# Designing a minibinder for an ImmA/IrrE family metallo-endopeptidase

The target is an ImmA/IrrE family metallo-endopeptidase from Paenibacillus.

Target sequence: MQEVDELVKDLVKNHGTNDPFMIADQKNIQIIYEPLGTVFGYFHTYKRIPFIHLNNLLDDYLLRYVCAHELGHAIKHRHVNTPFLKRSTLFSVDKIEREAHEFAVHLLTNGFSPEIGESLSSFLCRHGVPKEMSRYY

Starting binder: QNIDADEFVDDPDPLVRRVARAMRRLSQLEARDAANGGEVSPEAVRAFVDLSIAYIQAFDNPNLPPKLKAFVRKVFGLPPQ

The two are predicted to dock like this:
Amino acid sequence: MQEVDELVKDLVKNHGTNDPFMIADQKNIQIIYEPLGTVFGYFHTYKRIPFIHLNNLLDDYLLRYVCAHELGHAIKHRHVNTPFLKRSTLFSVDKIEREAHEFAVHLLTNGFSPEIGESLSSFLCRHGVPKEMSRYY
Amino acid sequence: QNIDADEFVDDPDPLVRRVARAMRRLSQLEARDAANGGEVSPEAVRAFVDLSIAYIQAFDNPNLPPKLKAFVRKVFGLPPQ
């Protein structure tokens, strides 16, 4: 059952934005920027304090997508330990990663549709969704 | 899994040493926080972050001792491997 659209719609309504950095801030989720080697990002908690870690070597488009992905874990999987997101596991189809990708794609494109004559690839790109993640749209 | 991180703080692998020393530091600060009424100190939060970064740099390292890996994973609330 696909409930991600309703979750994202409610989230955007409650926070007044689809920006994952602003939503994390409003939810008191700390964002830590560090060199993480091959890891793009991950979510964890310490003593109930939620953290999103982002690799500070990523460009702005990938950072935004990774933040949206990890925010998906913070919202849907807070009580489940989640894997580190990295290039070698980017195409993983396990359920928890699939749900975080679906969340990220729907959040970043919320309220928009391709314009007449616009390719799906171009639409996703201008909303910060990597071409590889179009399958989750 | 009663693993003392002190066993590994002088491991010849620098990535293993970093994990072990970060784990020891976090344990010391958690004991201090518990003695001071249990509120989480900013220093313990930073120590946890430092442990996370050290572990991310080391988790695929074949020299990471299984005992140390299991202990760090327990601190993160991850299932044992």

All structures and binding outcomes here are computational estimates, and none has been measured.

## 1. F48T+S52Y

In binder helix 2, Phe48 rests against the target's His44 and Tyr46, and Ser52 against its Tyr42. What happens when an aromatic ring is removed from position 48 and another added at 52?

Prediction: The candidate is expected to bind far worse than the starting design, which remains the template for further mutations. No reliable bound arrangement emerges. Threonine may cover too little surface, or tyrosine may crowd a site that held only serine.

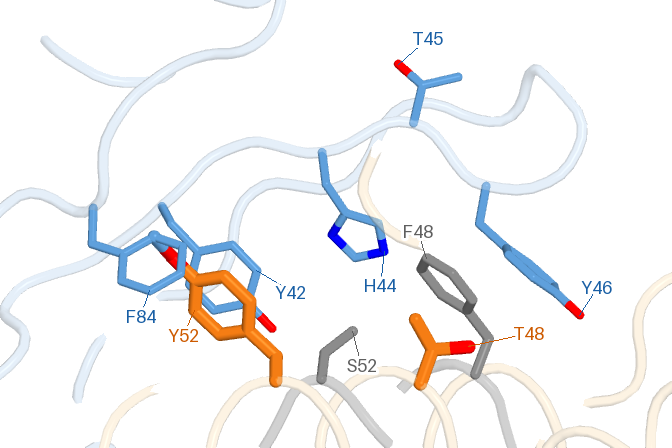
S52Y and F48T near target Tyr42, His44 and Tyr46, with old side chains in gray, new ones in orange and target residues in blue. Dashes in these pictures mark polar contacts in a single prediction; a bond that most other predictions lack is treated as absent in the text.

## 2. A44Y+L78Q

Binder Ala44 grazes target Tyr46, while Leu78, in the binder's tail, lies against target Asn81. Does a large ring at 44 with an amide at 78 help?

Prediction: Computed binding is much weaker, and the binder's placement is uncertain. Crowding at 44 or lost hydrophobic surface at 78 could be responsible.

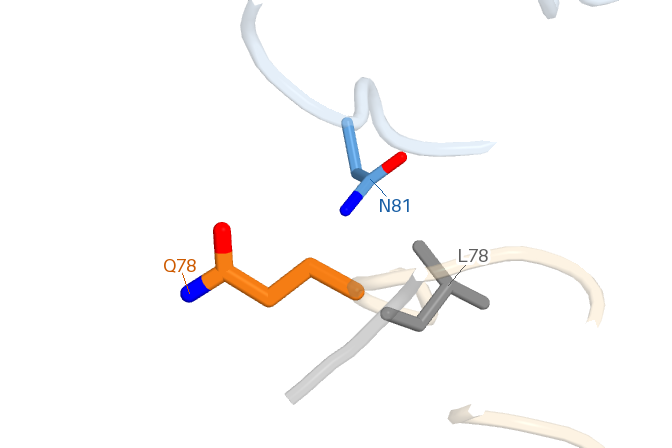
L78Q beside target Asn81.

## 3. E30L+I53S

Glu30, in binder helix 1, leans on target Tyr46 and hydrogen-bonds to it. Binder Ile53 touches target Glu34. How does making the first nonpolar and the second small and polar affect binding?

Prediction: The pair is expected to reduce affinity, and no dependable complex forms in the model. Leucine's side chain cannot make the hydrogen bond and serine offers less packing surface, so either may contribute.

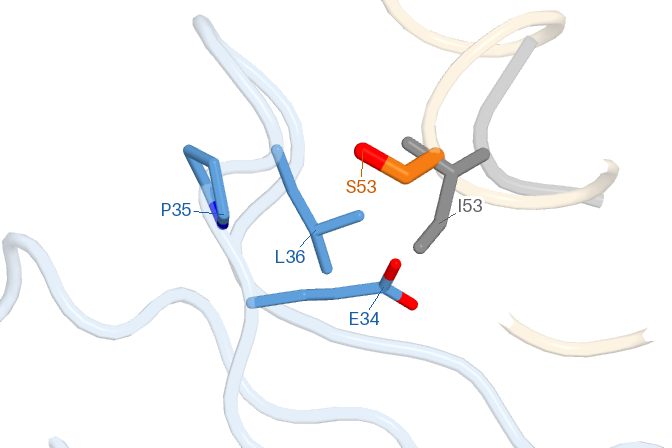
I53S with target Glu34, Pro35 and Leu36.

## 4. E30M+V49E

Binder Val49 sits against Ile32 and Phe51 on the target's strands. What follows if it becomes glutamate while methionine replaces Glu30, the partner of target Tyr46?

Prediction: The calculation strongly disfavors this candidate and cannot place it with confidence. A charge against hydrophobic side chains is probably costly, and methionine is a poor substitute in a hydrogen bond.

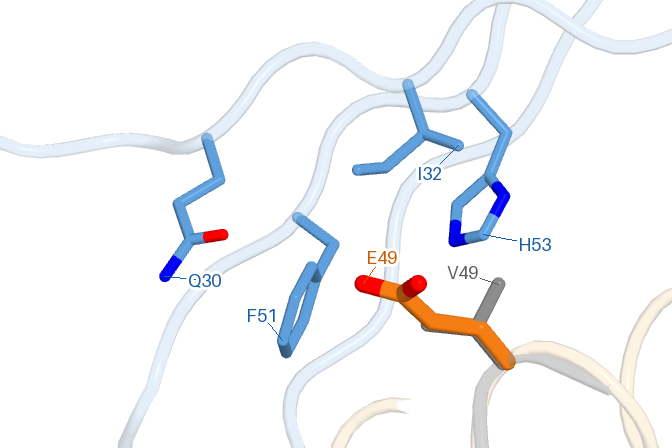
V49E overlaid on the template's pose, near target Ile32, Phe51 and His53.

## 5. L26N+F48L+L78M

Binder Leu26 and Phe48 both touch target Tyr46, with Phe48 also reaching His44, and binder Leu78 meets target Asn81. Can asparagine, leucine and methionine fill these roles?

Prediction: The mutations are predicted to destabilize the complex greatly, leaving no well-defined binding mode. As in candidate 1, the ring of Phe48 is gone, which suggests that its packing against aromatic target residues matters.

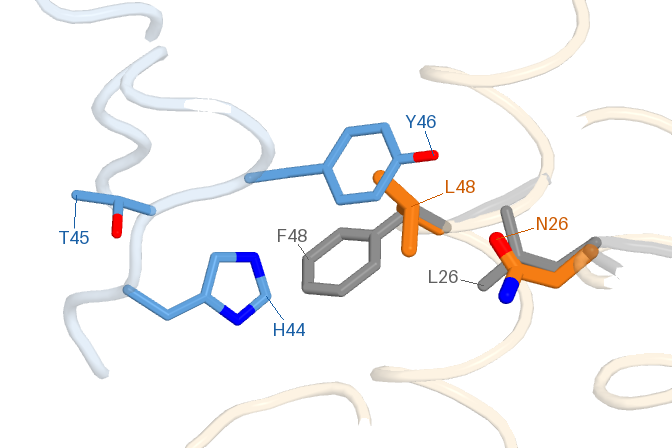
F48L and L26N overlaid on the template's pose, beside target His44 and Tyr46.

## 6. I53V+F76L

Binder Ile53 contacts target Glu34, and Phe76, in binder helix 3, only brushes target Asn81. What if both shrink but stay hydrophobic?

Prediction: This candidate is predicted to bind better and becomes the template. Val53 keeps the Glu34 contact, and Leu76 makes a backbone hydrogen bond to target His44. Binder Ser52 gains a hydrogen bond to target Tyr42, and binder Leu78 moves to target Phe84 as Pro79 takes its place on Asn81. A salt bridge from binder Asp60 to target Lys86 is lost. The smaller residues may let helix 3 and the tail settle more comfortably, though neither mutation can be credited alone.

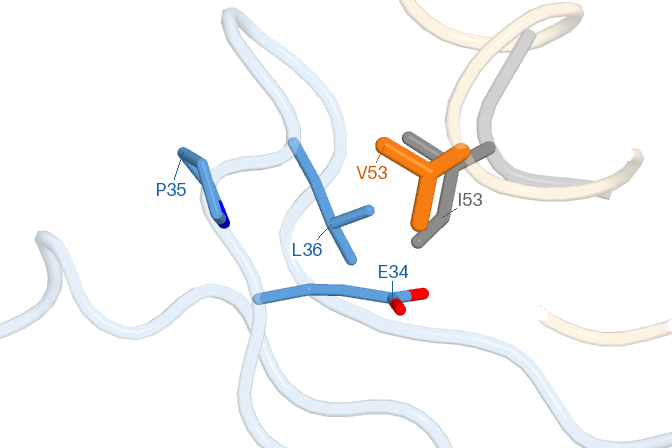
I53V with target Glu34, Pro35 and Leu36.

## 7. E30T+G77A

Binder Glu30 still hydrogen-bonds to target Tyr46, and Gly77 in the tail skims target Asn81 and Thr82. How do a shorter polar residue and an added methyl group fare?

Prediction: Modelled binding is weaker than the template's, with no trustworthy docked structure. Threonine may not reach Tyr46, and alanine may restrict a backbone turn that glycine allows.

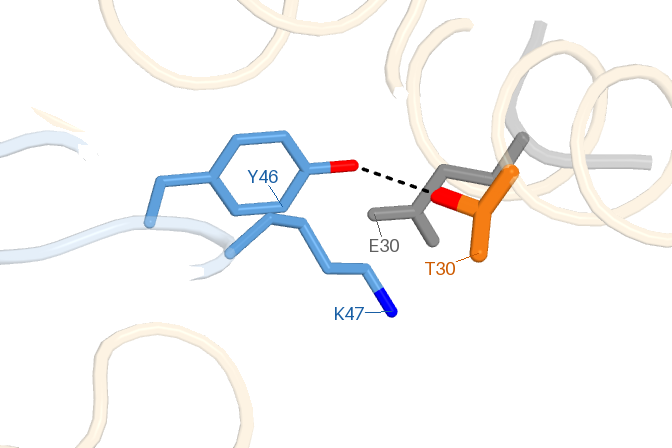
E30T near target Tyr46 and Lys47.

## 8. A44R+L78E

In the template, Ala44 lies against target Tyr46 and Leu78 against target Phe84. What do charges at these positions do?

Prediction: They are expected to reduce affinity. Arg44 touches Tyr46 and hydrogen-bonds to it, but sits near the likewise positive target Lys47, and binder Leu26, Glu30 and Val40 lose their packing against Tyr46. Glu78 stays on Phe84. Repulsion and a carboxylate against a nonpolar ring plausibly outweigh the gains, which include binder Val49 reaching target Phe51.

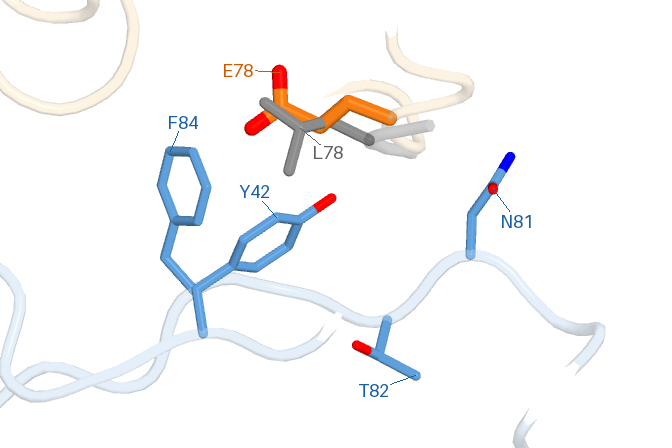
L78E among target Tyr42, Asn81, Thr82 and Phe84.

## 9. E30R+Y55W

Binder Glu30 pairs with target Tyr46, and binder Tyr55 rests on target Phe84. What comes of reversing the charge at 30 and enlarging the ring at 55?

Prediction: Computed binding is far weaker, and the complex has no reliable geometry. Arginine cannot accept a hydrogen bond as glutamate can, and tryptophan may be too bulky.

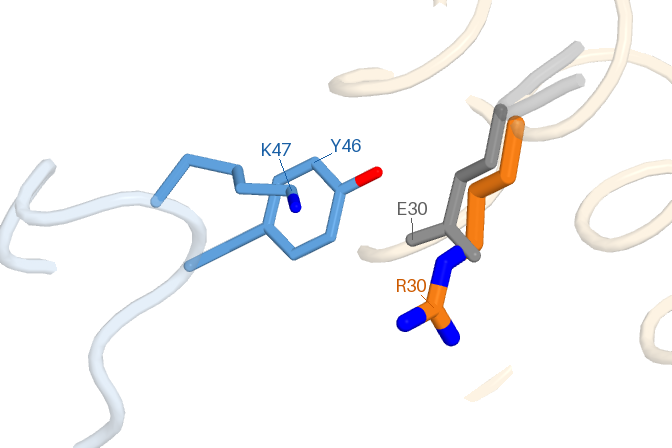
E30R near target Tyr46 and Lys47.

## 10. I56Q+F59L

Binder Ile56 nestles among target Leu36, Val39, Tyr42 and Phe84, and binder Phe59 also covers Val39. Does this patch suit glutamine at 56 and leucine at 59?

Prediction: The calculation disfavors the pair. Gln56 keeps Val39 and Phe84 but loses Leu36 and Tyr42, while Leu59 makes no lasting contact. Poorer coverage of the hydrophobic patch is the likely cost, despite a new backbone hydrogen bond from binder Gly77 to target Asn81.

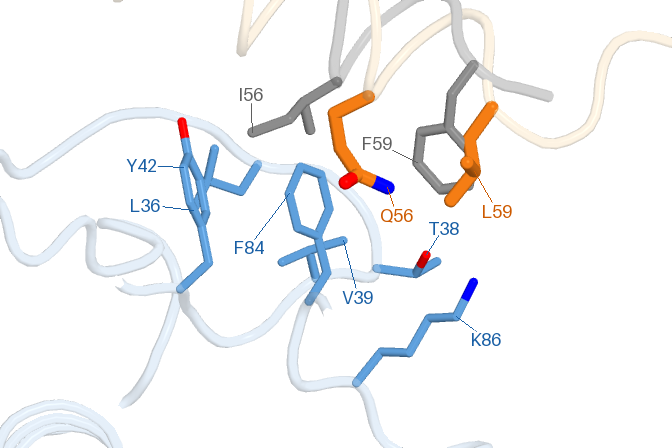
I56Q and F59L with target Leu36, Val39, Tyr42 and Phe84.

## 11. V49L+Q57E+P79V

The template's Val49 touches target Ile32 and His53, its Gln57 grazes target Pro35, and its Pro79 lies along target Asn81, Thr82 and Pro83. How does the interface respond to modest mutations at all three?

Prediction: The candidate is predicted to bind worse. Leu49 shifts to target Phe51, Glu57 has no consistent partner, and Val79 keeps proline's contacts. The hydrogen bond from binder Ser52 to target Tyr42 disappears, perhaps because the longer leucine nudges helix 2.

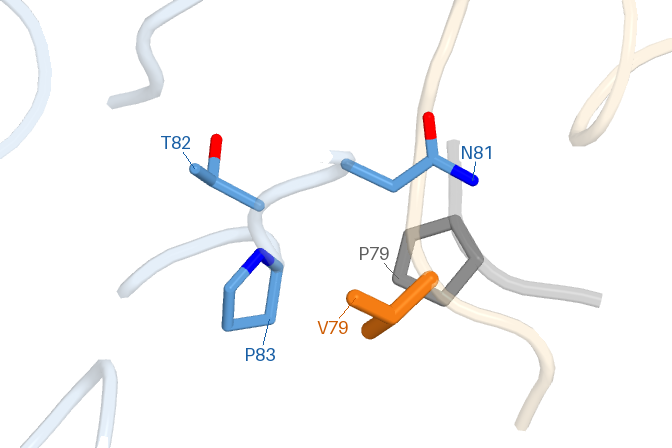
P79V along target Asn81, Thr82 and Pro83.

## 12. E30L+I56R+L78F

Binder Glu30 bonds to target Tyr46, Ile56 fills the patch around target Leu36 and Val39, and Leu78 meets target Phe84. What happens with leucine, arginine and phenylalanine in their places?

Prediction: Expected affinity falls sharply, and no convincing binding mode is found. The candidate gives up a hydrogen bond and puts a charge into a hydrophobic site, either of which could explain the loss.

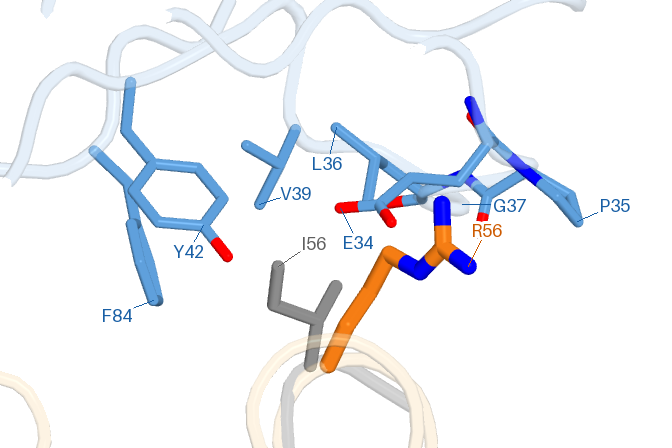
I56R overlaid on the template's pose, among target Leu36, Val39, Tyr42 and Phe84.

## 13. A44S+L78M

Binder Ala44 and Leu78 contact target Tyr46 and Phe84, respectively. Do replacements of similar size make a difference?

Prediction: Computed binding is essentially unchanged, and the template stays. Ser44 and Met78 keep the same partners, and binder Val49 picks up target Phe51. A small residue at 44 and a flexible nonpolar one at 78 seem acceptable, hinting that L78M is not the main problem in candidate 5.

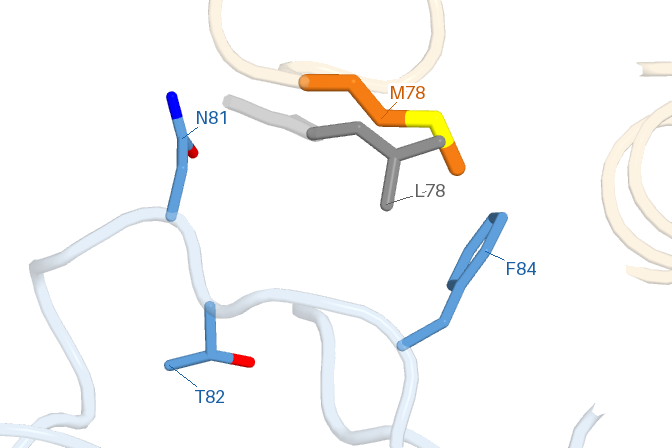
L78M beside target Asn81, Thr82 and Phe84.

## 14. E30Q+F48L

Binder Glu30 and Phe48 converge on target Tyr46, and Phe48 also touches target His44. Is it enough to keep the first polar and the second hydrophobic?

Prediction: The pair is predicted to destabilize the complex severely, and the binder cannot be positioned reliably. The site around Tyr46 appears to need the carboxylate, the aromatic ring or both.

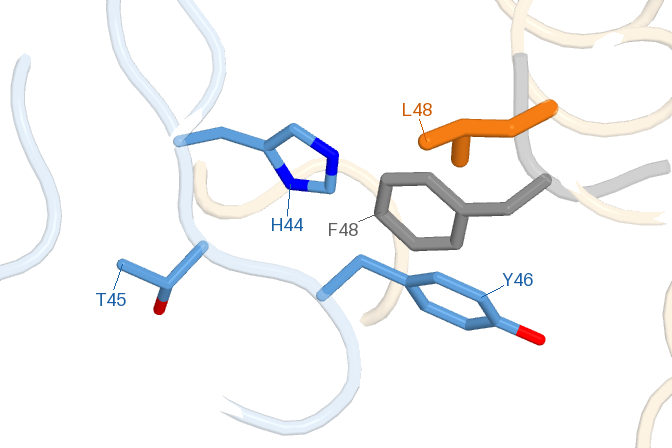
F48L with target His44, Thr45 and Tyr46.

## 15. Y55K+I56L

Binder Tyr55 lies on target Phe84, while neighboring Ile56 touches target Leu36, Val39, Tyr42 and Phe84. What results from trading the ring for lysine and isoleucine for its isomer?

Prediction: Modelled binding is far stronger, and this candidate becomes the template. Leu56 keeps Leu36, Val39 and Tyr42 and exchanges Phe84 for target His53, while Lys55 has no stable contact. Binder Val49 gains target Phe51 and binder Leu76 gains Tyr42, although binder Leu26, Val40 and Ala44 lose their packing against target Tyr46. Leucine's different branching, removal of the ring or both may seat the binder better on the target's strands.

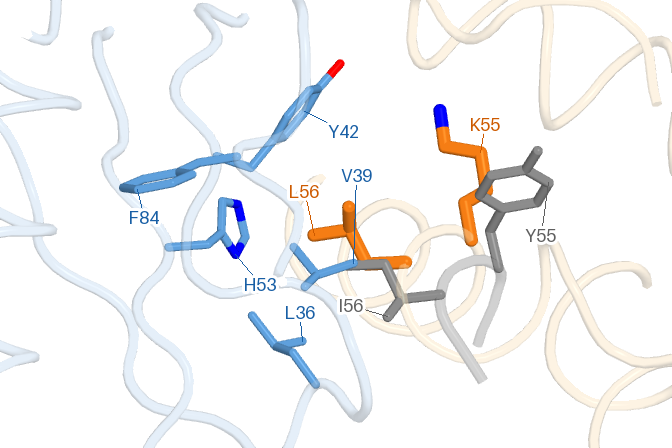
I56L and Y55K with target Leu36, Val39, Tyr42, His53 and Phe84.

## 16. L29A+S52V+V75D

In this template, Leu29 has no persistent target contact, Ser52 lightly touches target His44 and His53, and Val75 brushes target Tyr42. What is the effect of trimming the first, making the second nonpolar and charging the third?

Prediction: The mutations are expected to enhance affinity, and all are kept. Val52 fits against Tyr42, His44 and His53, and binder Ala44 regains target Tyr46. Ala29 still lacks a partner, and Asp75 only skims Tyr42. Valine may fill a space too tight for the tyrosine of candidate 1, though its contribution is not isolated.

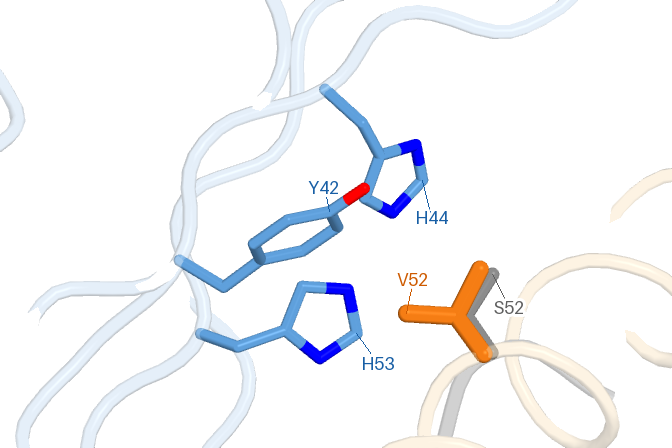
S52V with target Tyr42, His44 and His53.

## The final design and what the target favors

The best design carries L29A+S52V+I53V+Y55K+I56L+V75D+F76L. It is predicted to bind far better than the start, with a confidently modelled interface.

Final binder: QNIDADEFVDDPDPLVRRVARAMRRLSQAEARDAANGGEVSPEAVRAFVDLVVAKLQAFDNPNLPPKLKAFVRKDLGLPPQ

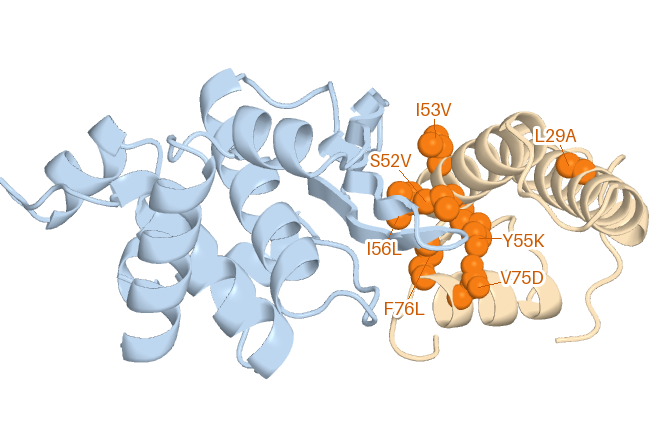
The final complex, with the target in pale blue, the binder in pale orange and side chains that differ from the start as orange spheres.

The predictions favor a hydrophobic face on binder helix 2, with modestly sized aliphatic residues at its center. Binder Val49 meets target Ile32 and Phe51, Val52 meets target Tyr42, His44 and His53, and Val53 meets target Glu34. Binder Leu56 covers the patch formed by target Leu36, Val39, Tyr42 and His53, flanked by the binder's Phe59 on Val39 and its Leu76 on Tyr42. Binder Gln57 adds a hydrogen bond to the backbone of target Pro35.

Around target Tyr46, the calculations favor keeping the binder's hydrogen-bonding Glu30 and aromatic Phe48. Every candidate that changes either is predicted to bind worse, although neither is ever changed alone. A small residue suits binder position 44, leucine or methionine suits 78, and 55 does not need a ring.

The predictions argue against polar or charged side chains at binder positions 49, 53, 56 and 78, and bulky ones at 44 and 52. Because every candidate combines mutations, these preferences are inferences from the overall pattern.